The target is a DUF4879 domain-containing protein from Treponema lecithinolyticum.

Target sequence: MYGDAKPLTKVFIVGVISSEHPQWEIISGNMTQTKYHHGGDEMYIQTAEIGYGGKGTARLNGSLLELKQDPVSIVDNRNIIIGYYKIWNACGKQHGHFQYENQSIITPFYSYSVSLNII

Starting antibody Fv, numbered sequentially along each chain (H: marks heavy, L: light, and target residues carry no prefix): VH: QVQLVQSGAEVKKPGSSVKVSCKASGGLSLNYFKSWVRQAPGQGLEWMGGISHDSGTANYAQKFQGRVTITADESTSTAYMELSSLRSEDTAVYYCARDPEFLVYEGYQVAARIAIWGQGTTVTVSS VL: QSALTQPASVSASPGQSITISCTGTSSDIGGYSLISWYQQHPGKAPKLLIFDNSNRSSGVSHRFSGSKSGNTASLTISGLQAEDEADYYCASEISEGSEVFGTGTKVTVL

Predicted structure:
Amino acid sequence: MYGDAKPLTKVFIVGVISSEHPQWEIISGNMTQTKYHHGGDEMYIQTAEIGYGGKGTARLNGSLLELKQDPVSIVDNRNIIIGYYKIWNACGKQHGHFQYENQSIITPFYSYSVSLNII
Amino acid sequence: QVQLVQSGAEVKKPGSSVKVSCKASGGLSLNYFKSWVRQAPGQGLEWMGGISHDSGTANYAQKFQGRVTITADESTSTAYMELSSLRSEDTAVYYCARDPEFLVYEGYQVAARIAIWGQGTTVTVSS
Amino acid sequence: QSALTQPASVSASPGQSITISCTGTSSDIGGYSLISWYQQHPGKAPKLLIFDNSNRSSGVSHRFSGSKSGNTASLTISGLQAEDEADYYCASEISEGSEVFGTGTKVTVL
Repeated sequence: MYGDAKPLTKVFIVGVISSEHPQWEIISGNMTQTKYHHGGDEMYIQTAEIGYGGKGTARLNGSLLELKQDPVSIVDNRNIIIGYYKIWNACGKQHGHFQYENQSIITPFYSYSVSLNII
Repeated sequence: QVQLVQSGAEVKKPGSSVKVSCKASGGLSLNYFKSWVRQAPGQGLEWMGGISHDSGTANYAQKFQGRVTITADESTSTAYMELSSLRSEDTAVYYCARDPEFLVYEGYQVAARIAIWGQGTTVTVSS
Repeated sequence: QSALTQPASVSASPGQSITISCTGTSSDIGGYSLISWYQQHPGKAPKLLIFDNSNRSSGVSHRFSGSKSGNTASLTISGLQAEDEADYYCASEISEGSEVFGTGTKVTVL
């Protein structure tokens, strides 16, 4: 991590799963809206980030989401951490506008954001 | 929340085999099991084997190579560990364990870690 | 079969700090290996405390911290409390998707 740590350069949405759609819907980089309806008692959104950022801020319809679990480290072929997957807990929430933002903790300290309309 | 529920205690004779099951339940996304770890009475944790996220094939500790088989049934969200040619020193608590949940994205590799443990299965090998 | 060496026991009074070492080689702890730490109370399954060398698992007290330098990983418990009395194990993911645990350390709160 020390001298080899890379700044945050990208955030994106990987998938959405919910009780009404109990398989991960994979989200491509060009999608602005899910293809499938989501809802019910449980809903989770997975994000990815490349480089080192802070905790990040995930919101659904303006409401702050907490992590479902500890982040999962993304590594390169040398086992060096290059990013993280994070799963955001949206259980009990309505479908709607998901937003994720994070800021690099390594210079340059740019912020990155991504959004998705969950129908 | 995901839970790993293991099959019940077993009493076995030397030379026989035991097959322990581990069912994942209580959540939307139920991945197959990653690792099996055992603990003999009064002893430490010992990794037996697991399934690599990259290849999906089982890897075994050298000590158990040839005696242990780890399999999974995706349709029932159940993993199995079978240990053959049992000896008295195989008496232990056997744990299944797995990584946190995640969806793999387009060839990105992840660092493995054990985060979720089953309750343990006591296997006693005696005459 | 444990390749990682830990002290068999460590003891201290409530409120003190302790550090548990986990020593291996360049092939298991050295380099880019990622170290985890587990707490195990008697009769219970292990619980993850630290992952990726120094990251605290959710819900784990900030009194626990992890670090790695060279071929040694360390777990520090500050402000020792009675509930910290347990066995502690380090673990390293080594090449080929396999893992190795440390020998374990019993922590006693005096």

All structures and binding effects here are computed rather than measured, and may be mistaken.

The first variant is H:Y105F+L:Y32H+L:D52N. H:Y105, in CDR-H3, packs against F12, V14 and Y85; L:Y32 touches N79 and I80; and L:D52 hydrogen-bonds to S73 and rests on I81. Predicted binding is much weaker, so the starting design remains the baseline. Most local contacts survive, but L:H32 stops packing on N79, H:P100 leaves V72, and H:F102 leaves Y85. No single mutation can be blamed.

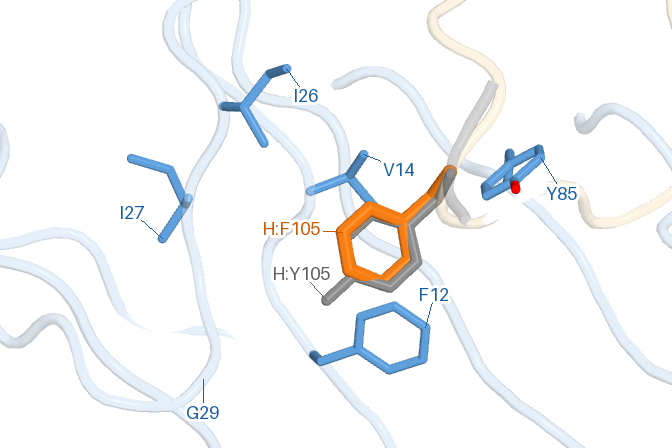
H:Y105F near F12, V14 and Y85, with the old side chain gray, the new one orange and target residues blue. The close-ups each come from a single predicted structure, whose polar contacts are dashed; the text goes by what most predictions agree on, which may be fewer bonds.

H:E101D shortens an acidic CDR-H3 residue that packs on I87 and hydrogen-bonds through its backbone to Q69. Predicted affinity rises, and this variant becomes the baseline. The aspartate gives up I87 but keeps the backbone bond and forms a salt bridge with K68, probably because the shorter chain places its charge better. Nearby, the H:Y108 backbone gains a hydrogen bond to Y85, while H:F102 loses its contact there.

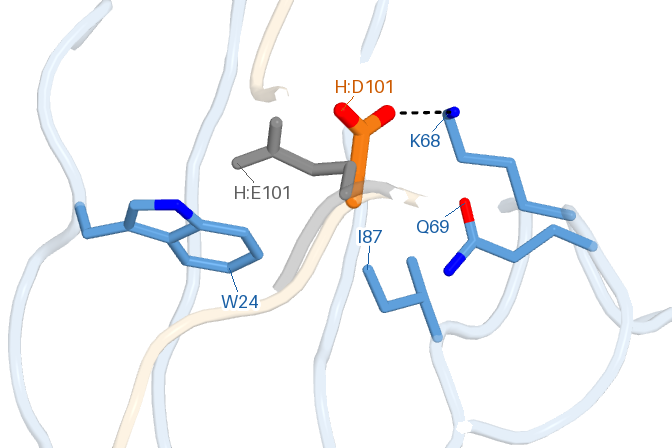
H:E101D with W24, K68, Q69 and I87.

H:L28I alters a CDR-H1 leucine that lies against I17, S18, E42 and Y44, with a backbone hydrogen bond to E42. The mutation is predicted to be tolerated, without a gain, and is not kept. Isoleucine loses only Y44, suggesting that either branched hydrophobic shape can cover this patch.

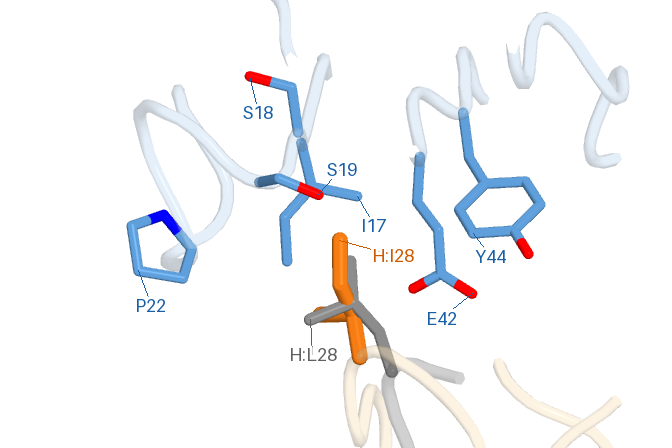
H:L28I with I17, S18, E42 and Y44.

In CDR-L2, L:N55S replaces an asparagine that has no persistent contact with the target. Predicted affinity is essentially unchanged, and the baseline stands. Serine is equally detached, which likely explains the indifference, although H:Y108 slips off F12.

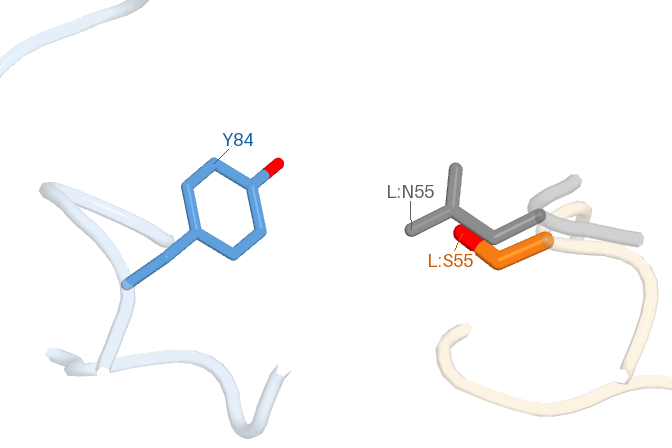
L:N55S and the target's Y84.

Next comes H:Y108W+L:F51H+L:S58Y. H:Y108 sits against the hydrophobic F12, I50 and I74. The framework residue L:F51 packs on D70, to which the L:S58 backbone also hydrogen-bonds. The combination is strongly disfavored by the calculation and is dropped. No reliable bound arrangement emerges, so new contacts cannot be read. Crowding by the larger rings is one possibility, but the mutations cannot be separated.

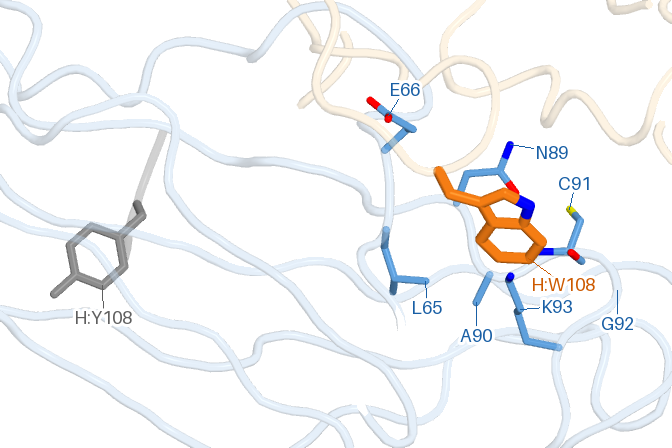
H:Y108W, with the variant overlaid on the earlier design's pose and target residues L65, E66 and N89 to K93 drawn.

H:Y105L removes the aromatic ring that lies on F12, V14 and Y85. Predicted affinity falls sharply, and the tyrosine stays. Leucine retains F12, Y85 and the backbone bond to Y85, but no longer reaches V14. The backbone bonds from H:L28 to E42 and from H:Y108 to Y85 also disappear. Tyrosine probably fills this surface better, though the ring may not be the whole story, since phenylalanine has appeared only in a disfavored combination.

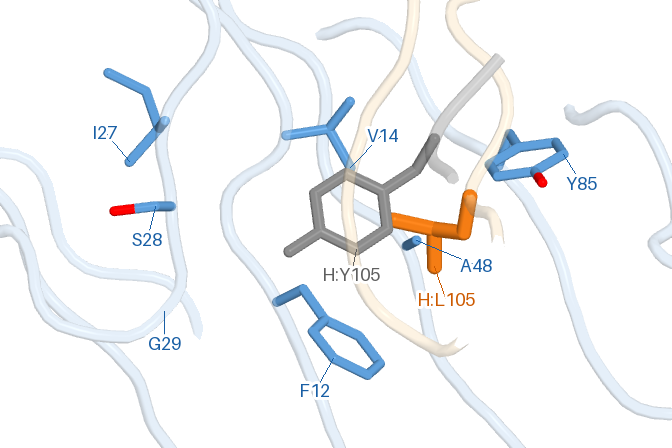
H:Y105L with F12, V14 and Y85.

H:F102L+H:V104I+H:A111I changes three CDR-H3 residues. H:F102 packs on V72, H:V104 grazes Y85, and H:A111 pairs backbone to backbone with S73. Predicted binding is about as strong as before, so none is adopted. H:L102 touches both V72 and Y85, H:I104 remains peripheral, and H:I111 trades the S73 bond for packing on V75 and N79. H:Y108 loses its bond to Y85, and L:Y32 its packing on N79. Gains and losses may simply cancel.

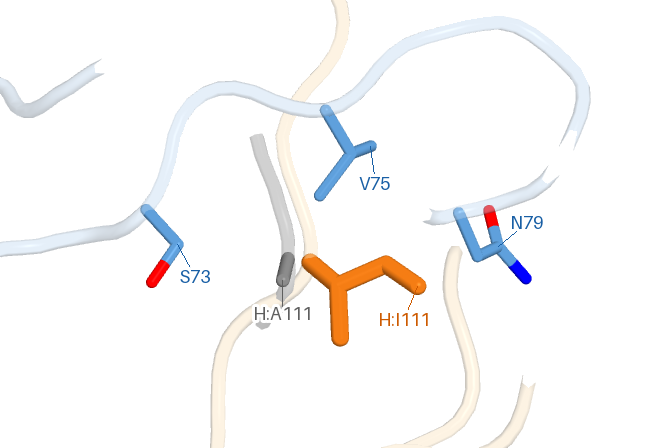
H:A111I with S73, V75 and N79.

H:A112L enlarges a CDR-H3 alanine that makes no lasting target contact. This is predicted to be severely damaging and is discarded. Leucine finds no partner either, while H:L28 loses E42 and H:P100 loses V72. The effect seems indirect: the extra bulk may disturb the loop's shape or its seating on the antibody.

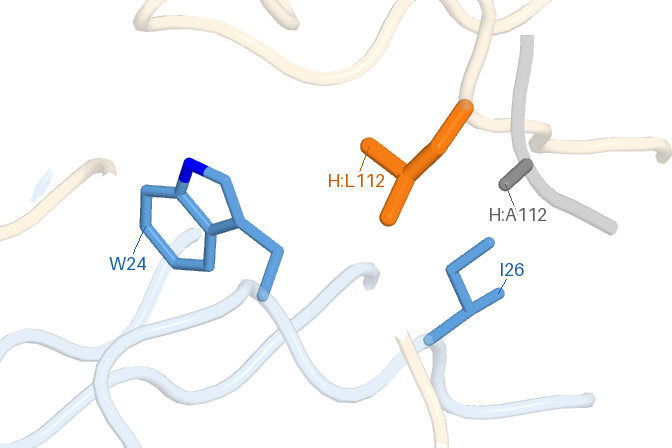
H:A112L near W24 and I26, with the old binder overlaid on the new pose.

In H:L30I+H:D101S+L:S58R, the original residues are a CDR-H1 leucine on I17 and W24, the aspartate paired with K68, and the serine whose backbone bonds to D70. The set is predicted to impair binding greatly, leaving the baseline in place. H:I30 keeps its partners, and L:R58 adds hydrogen bonds to the backbone of L67 and K68 and packs on Q69 and D70. However, H:S101 cannot form the salt bridge, and H:Y108 loses its bond to Y85. The missing charge pair is a plausible cause, though it is not tested alone.

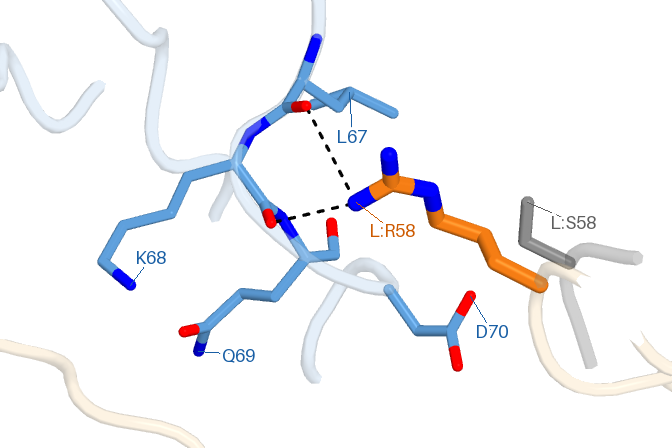
L:S58R with L67, K68, Q69 and D70.

H:L30M puts a flexible, unbranched side chain where leucine touches I17 and W24. The calculation neither favors nor disfavors it, and leucine is retained. Methionine keeps W24 and exchanges I17 for K68, apparently an even trade.

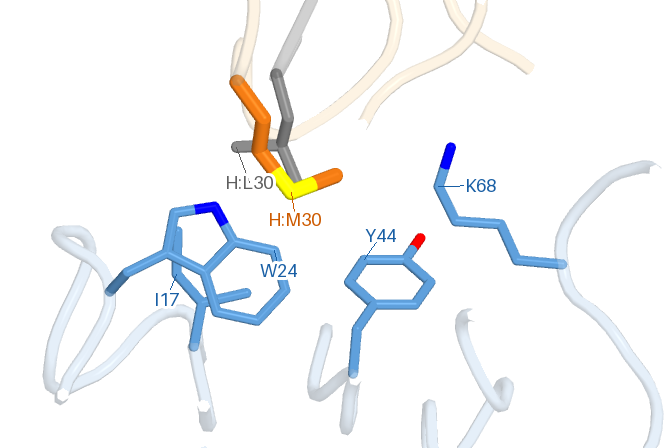
H:L30M with I17, W24, Y44 and K68.

H:L28S places a small polar residue where leucine covers I17, S18, E42 and Y44. Predicted binding is far weaker, and the mutation is set aside. Serine abandons that patch and only brushes W24, while the backbone bonds from H:Y108 to Y85 and from L:Y32 to N79 are lost. Given that isoleucine is tolerated, hydrophobic bulk here probably helps anchor the whole interface.

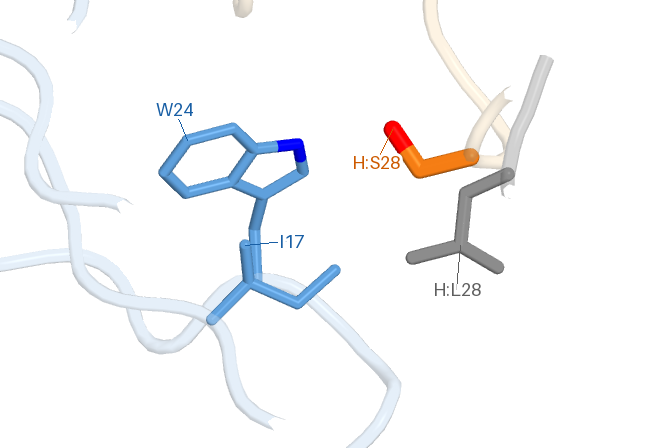
H:L28S near I17 and W24, with the old binder overlaid on the new pose.

H:L30Q+H:Y108L+L:S57V alters the leucine on I17 and W24, the tyrosine on F12, I50 and I74, and a CDR-L2 serine that hydrogen-bonds to D70. Predicted affinity holds roughly level, and the baseline is unchanged. H:Q30 disengages, H:L108 keeps only I74, L:V57 hardly reaches D70, and H:L28 loses its bond to E42. The contacts do not explain why so much loss is tolerated; these interactions may contribute little, or one mutation may offset the others.

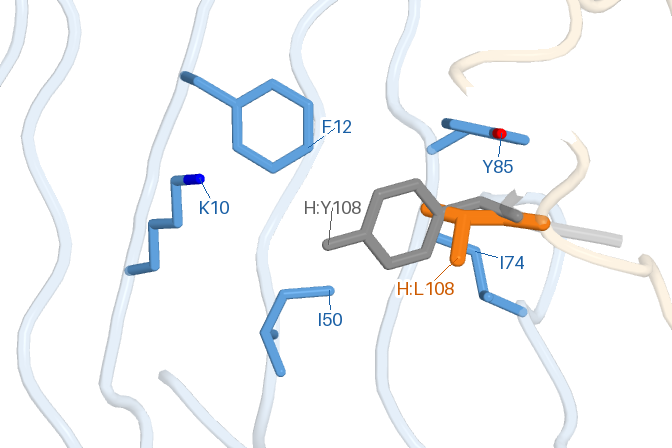
H:Y108L with F12, I50, I74 and Y85.

H:Y108N swaps that same tyrosine, with its hydrophobic neighbours F12, I50 and I74, for a small amide. The calculation disfavors it heavily, and it is not carried forward. The complex cannot be modelled with confidence. Since leucine is accepted in combination, the likely need is a nonpolar side chain against I74 rather than a ring as such.

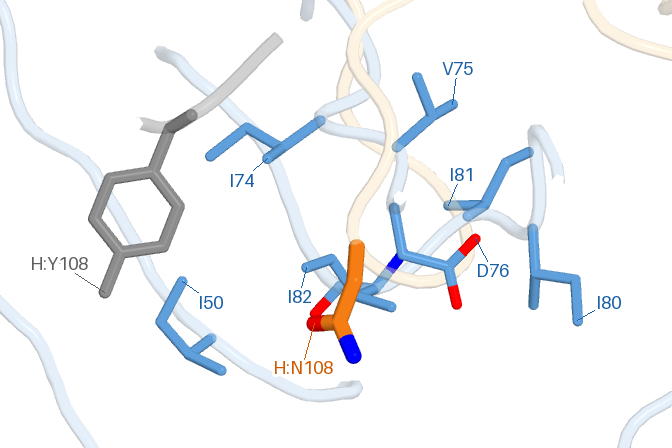
H:Y108N, with the variant overlaid on the earlier design's pose and I50, I74, V75 and I80 to I82 drawn.

H:R113I replaces a CDR-H3 arginine that hydrogen-bonds to the backbone of P71. Predicted affinity drops steeply, so arginine stays. Isoleucine makes no stable contact, and H:Y108 loses its bond to Y85 while picking up I82. A nonpolar side chain cannot donate a hydrogen bond to a backbone carbonyl, which probably accounts for much of the cost.

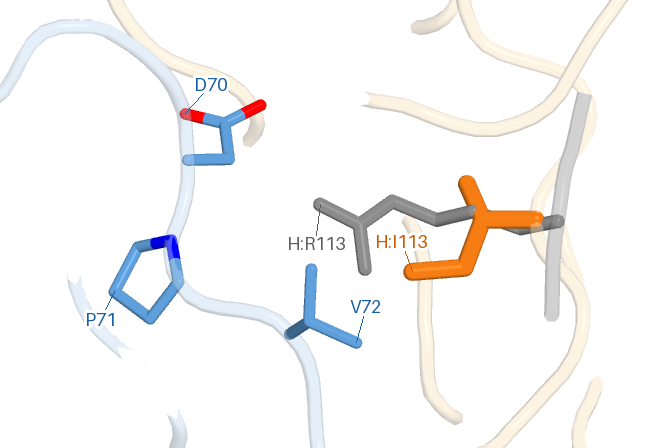
H:R113I with D70, P71 and V72.

H:Q109G strips the side chain from a CDR-H3 residue whose backbone pairs with that of V75. It is predicted to be highly damaging and is rejected. Glycine has no lasting contact, and the antibody sits differently on the target. Although glycine can make the same backbone bonds, its flexibility may undo the extended conformation needed to pair with a target strand.

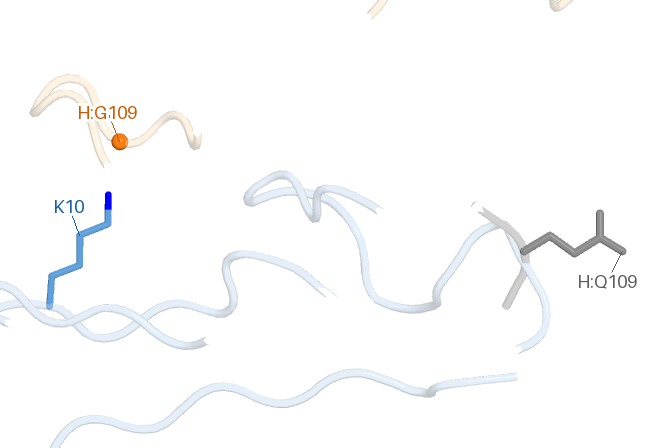
H:Q109G and the target's K10, with the old binder overlaid on the new pose.

H:R113K keeps a positive charge at the residue that bonds to the P71 backbone. Predicted binding is weaker, though less drastically than with isoleucine, and the baseline holds. Lysine preserves the bond and H:P100 gains Q69, but the backbone bonds from H:Y108 to Y85 and from L:Y32 to N79 are lost. Arginine's longer reach and broad, flat tip may position the loop better.

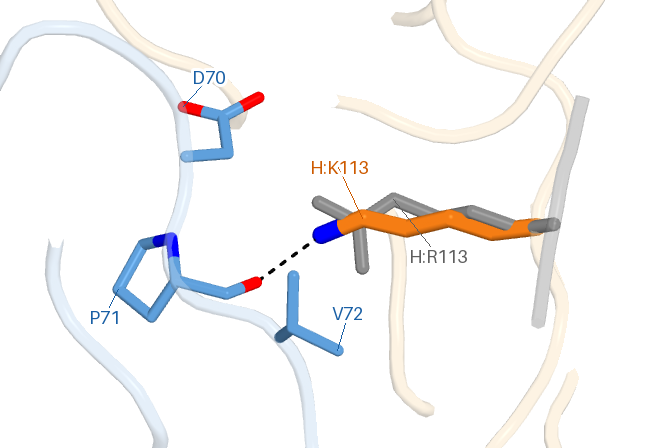
H:R113K with D70, P71 and V72.

H:Y108L+H:Q109R+L:S33R changes the tyrosine on F12, I50 and I74, the glutamine paired with V75, and a CDR-L1 serine that skims N79. The combination is predicted to improve binding and becomes the baseline. H:L108 keeps I74 and the backbone bond to Y85. H:R109 preserves the strand pairing, packs on V75 and hydrogen-bonds to the backbone of D76, while L:R33 still only skims N79. The added contacts make H:R109 a plausible source of the gain, but no variant isolates it.

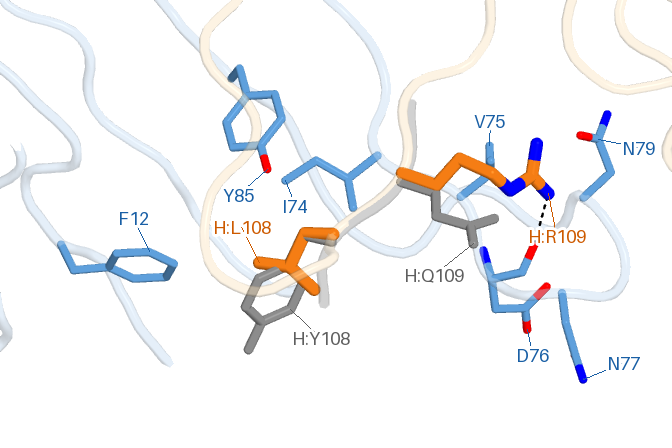
H:Y108L and H:Q109R with F12, I74, V75, D76 and Y85.

The best design overall is therefore H:E101D+H:Y108L+H:Q109R+L:S33R. Its interface is modelled with confidence, and its predicted binding is much stronger than that of the starting antibody.

Final sequence: VH: QVQLVQSGAEVKKPGSSVKVSCKASGGLSLNYFKSWVRQAPGQGLEWMGGISHDSGTANYAQKFQGRVTITADESTSTAYMELSSLRSEDTAVYYCARDPDFLVYEGLRVAARIAIWGQGTTVTVSS VL: QSALTQPASVSASPGQSITISCTGTSSDIGGYRLISWYQQHPGKAPKLLIFDNSNRSSGVSHRFSGSKSGNTASLTISGLQAEDEADYYCASEISEGSEVFGTGTKVTVL

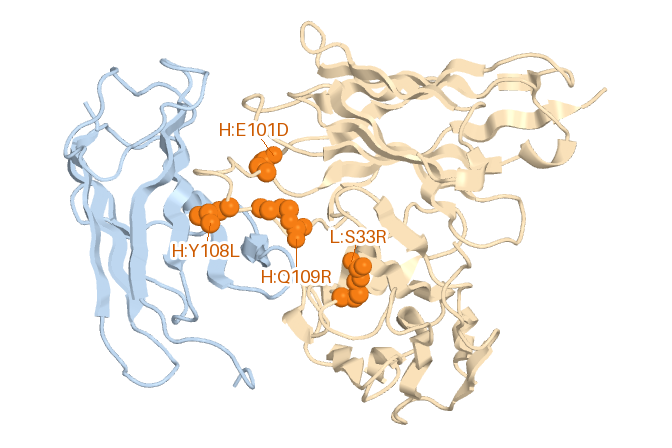
The whole final complex, with the target pale blue, the binder pale orange and side chains that differ from the start as orange spheres.

For this target, the predictions favor a CDR-H3 that runs along the V72 to V75 strand, with H:R109 and H:A111 pairing backbones with V75 and S73. They favor tyrosine at H:105 over F12, V14 and Y85, a hydrophobic residue such as leucine at H:108 against I74, and leucine or isoleucine at H:28 on the I17 patch. Among charged residues, they prefer aspartate at H:101 facing K68 and arginine at H:113 reaching the P71 backbone. H:L103 on V14 and W24, and H:V110 on V72 and Y85, add packing but are untested. The light chain contacts D70, S73 and N79 to I81, though its individual requirements there remain unresolved.

H:30 and L:55 appear permissive. The calculations argue against small polar residues at H:28 or H:108, leucine at H:105, glycine at H:109, added bulk at H:112, and either lysine or isoleucine at H:113.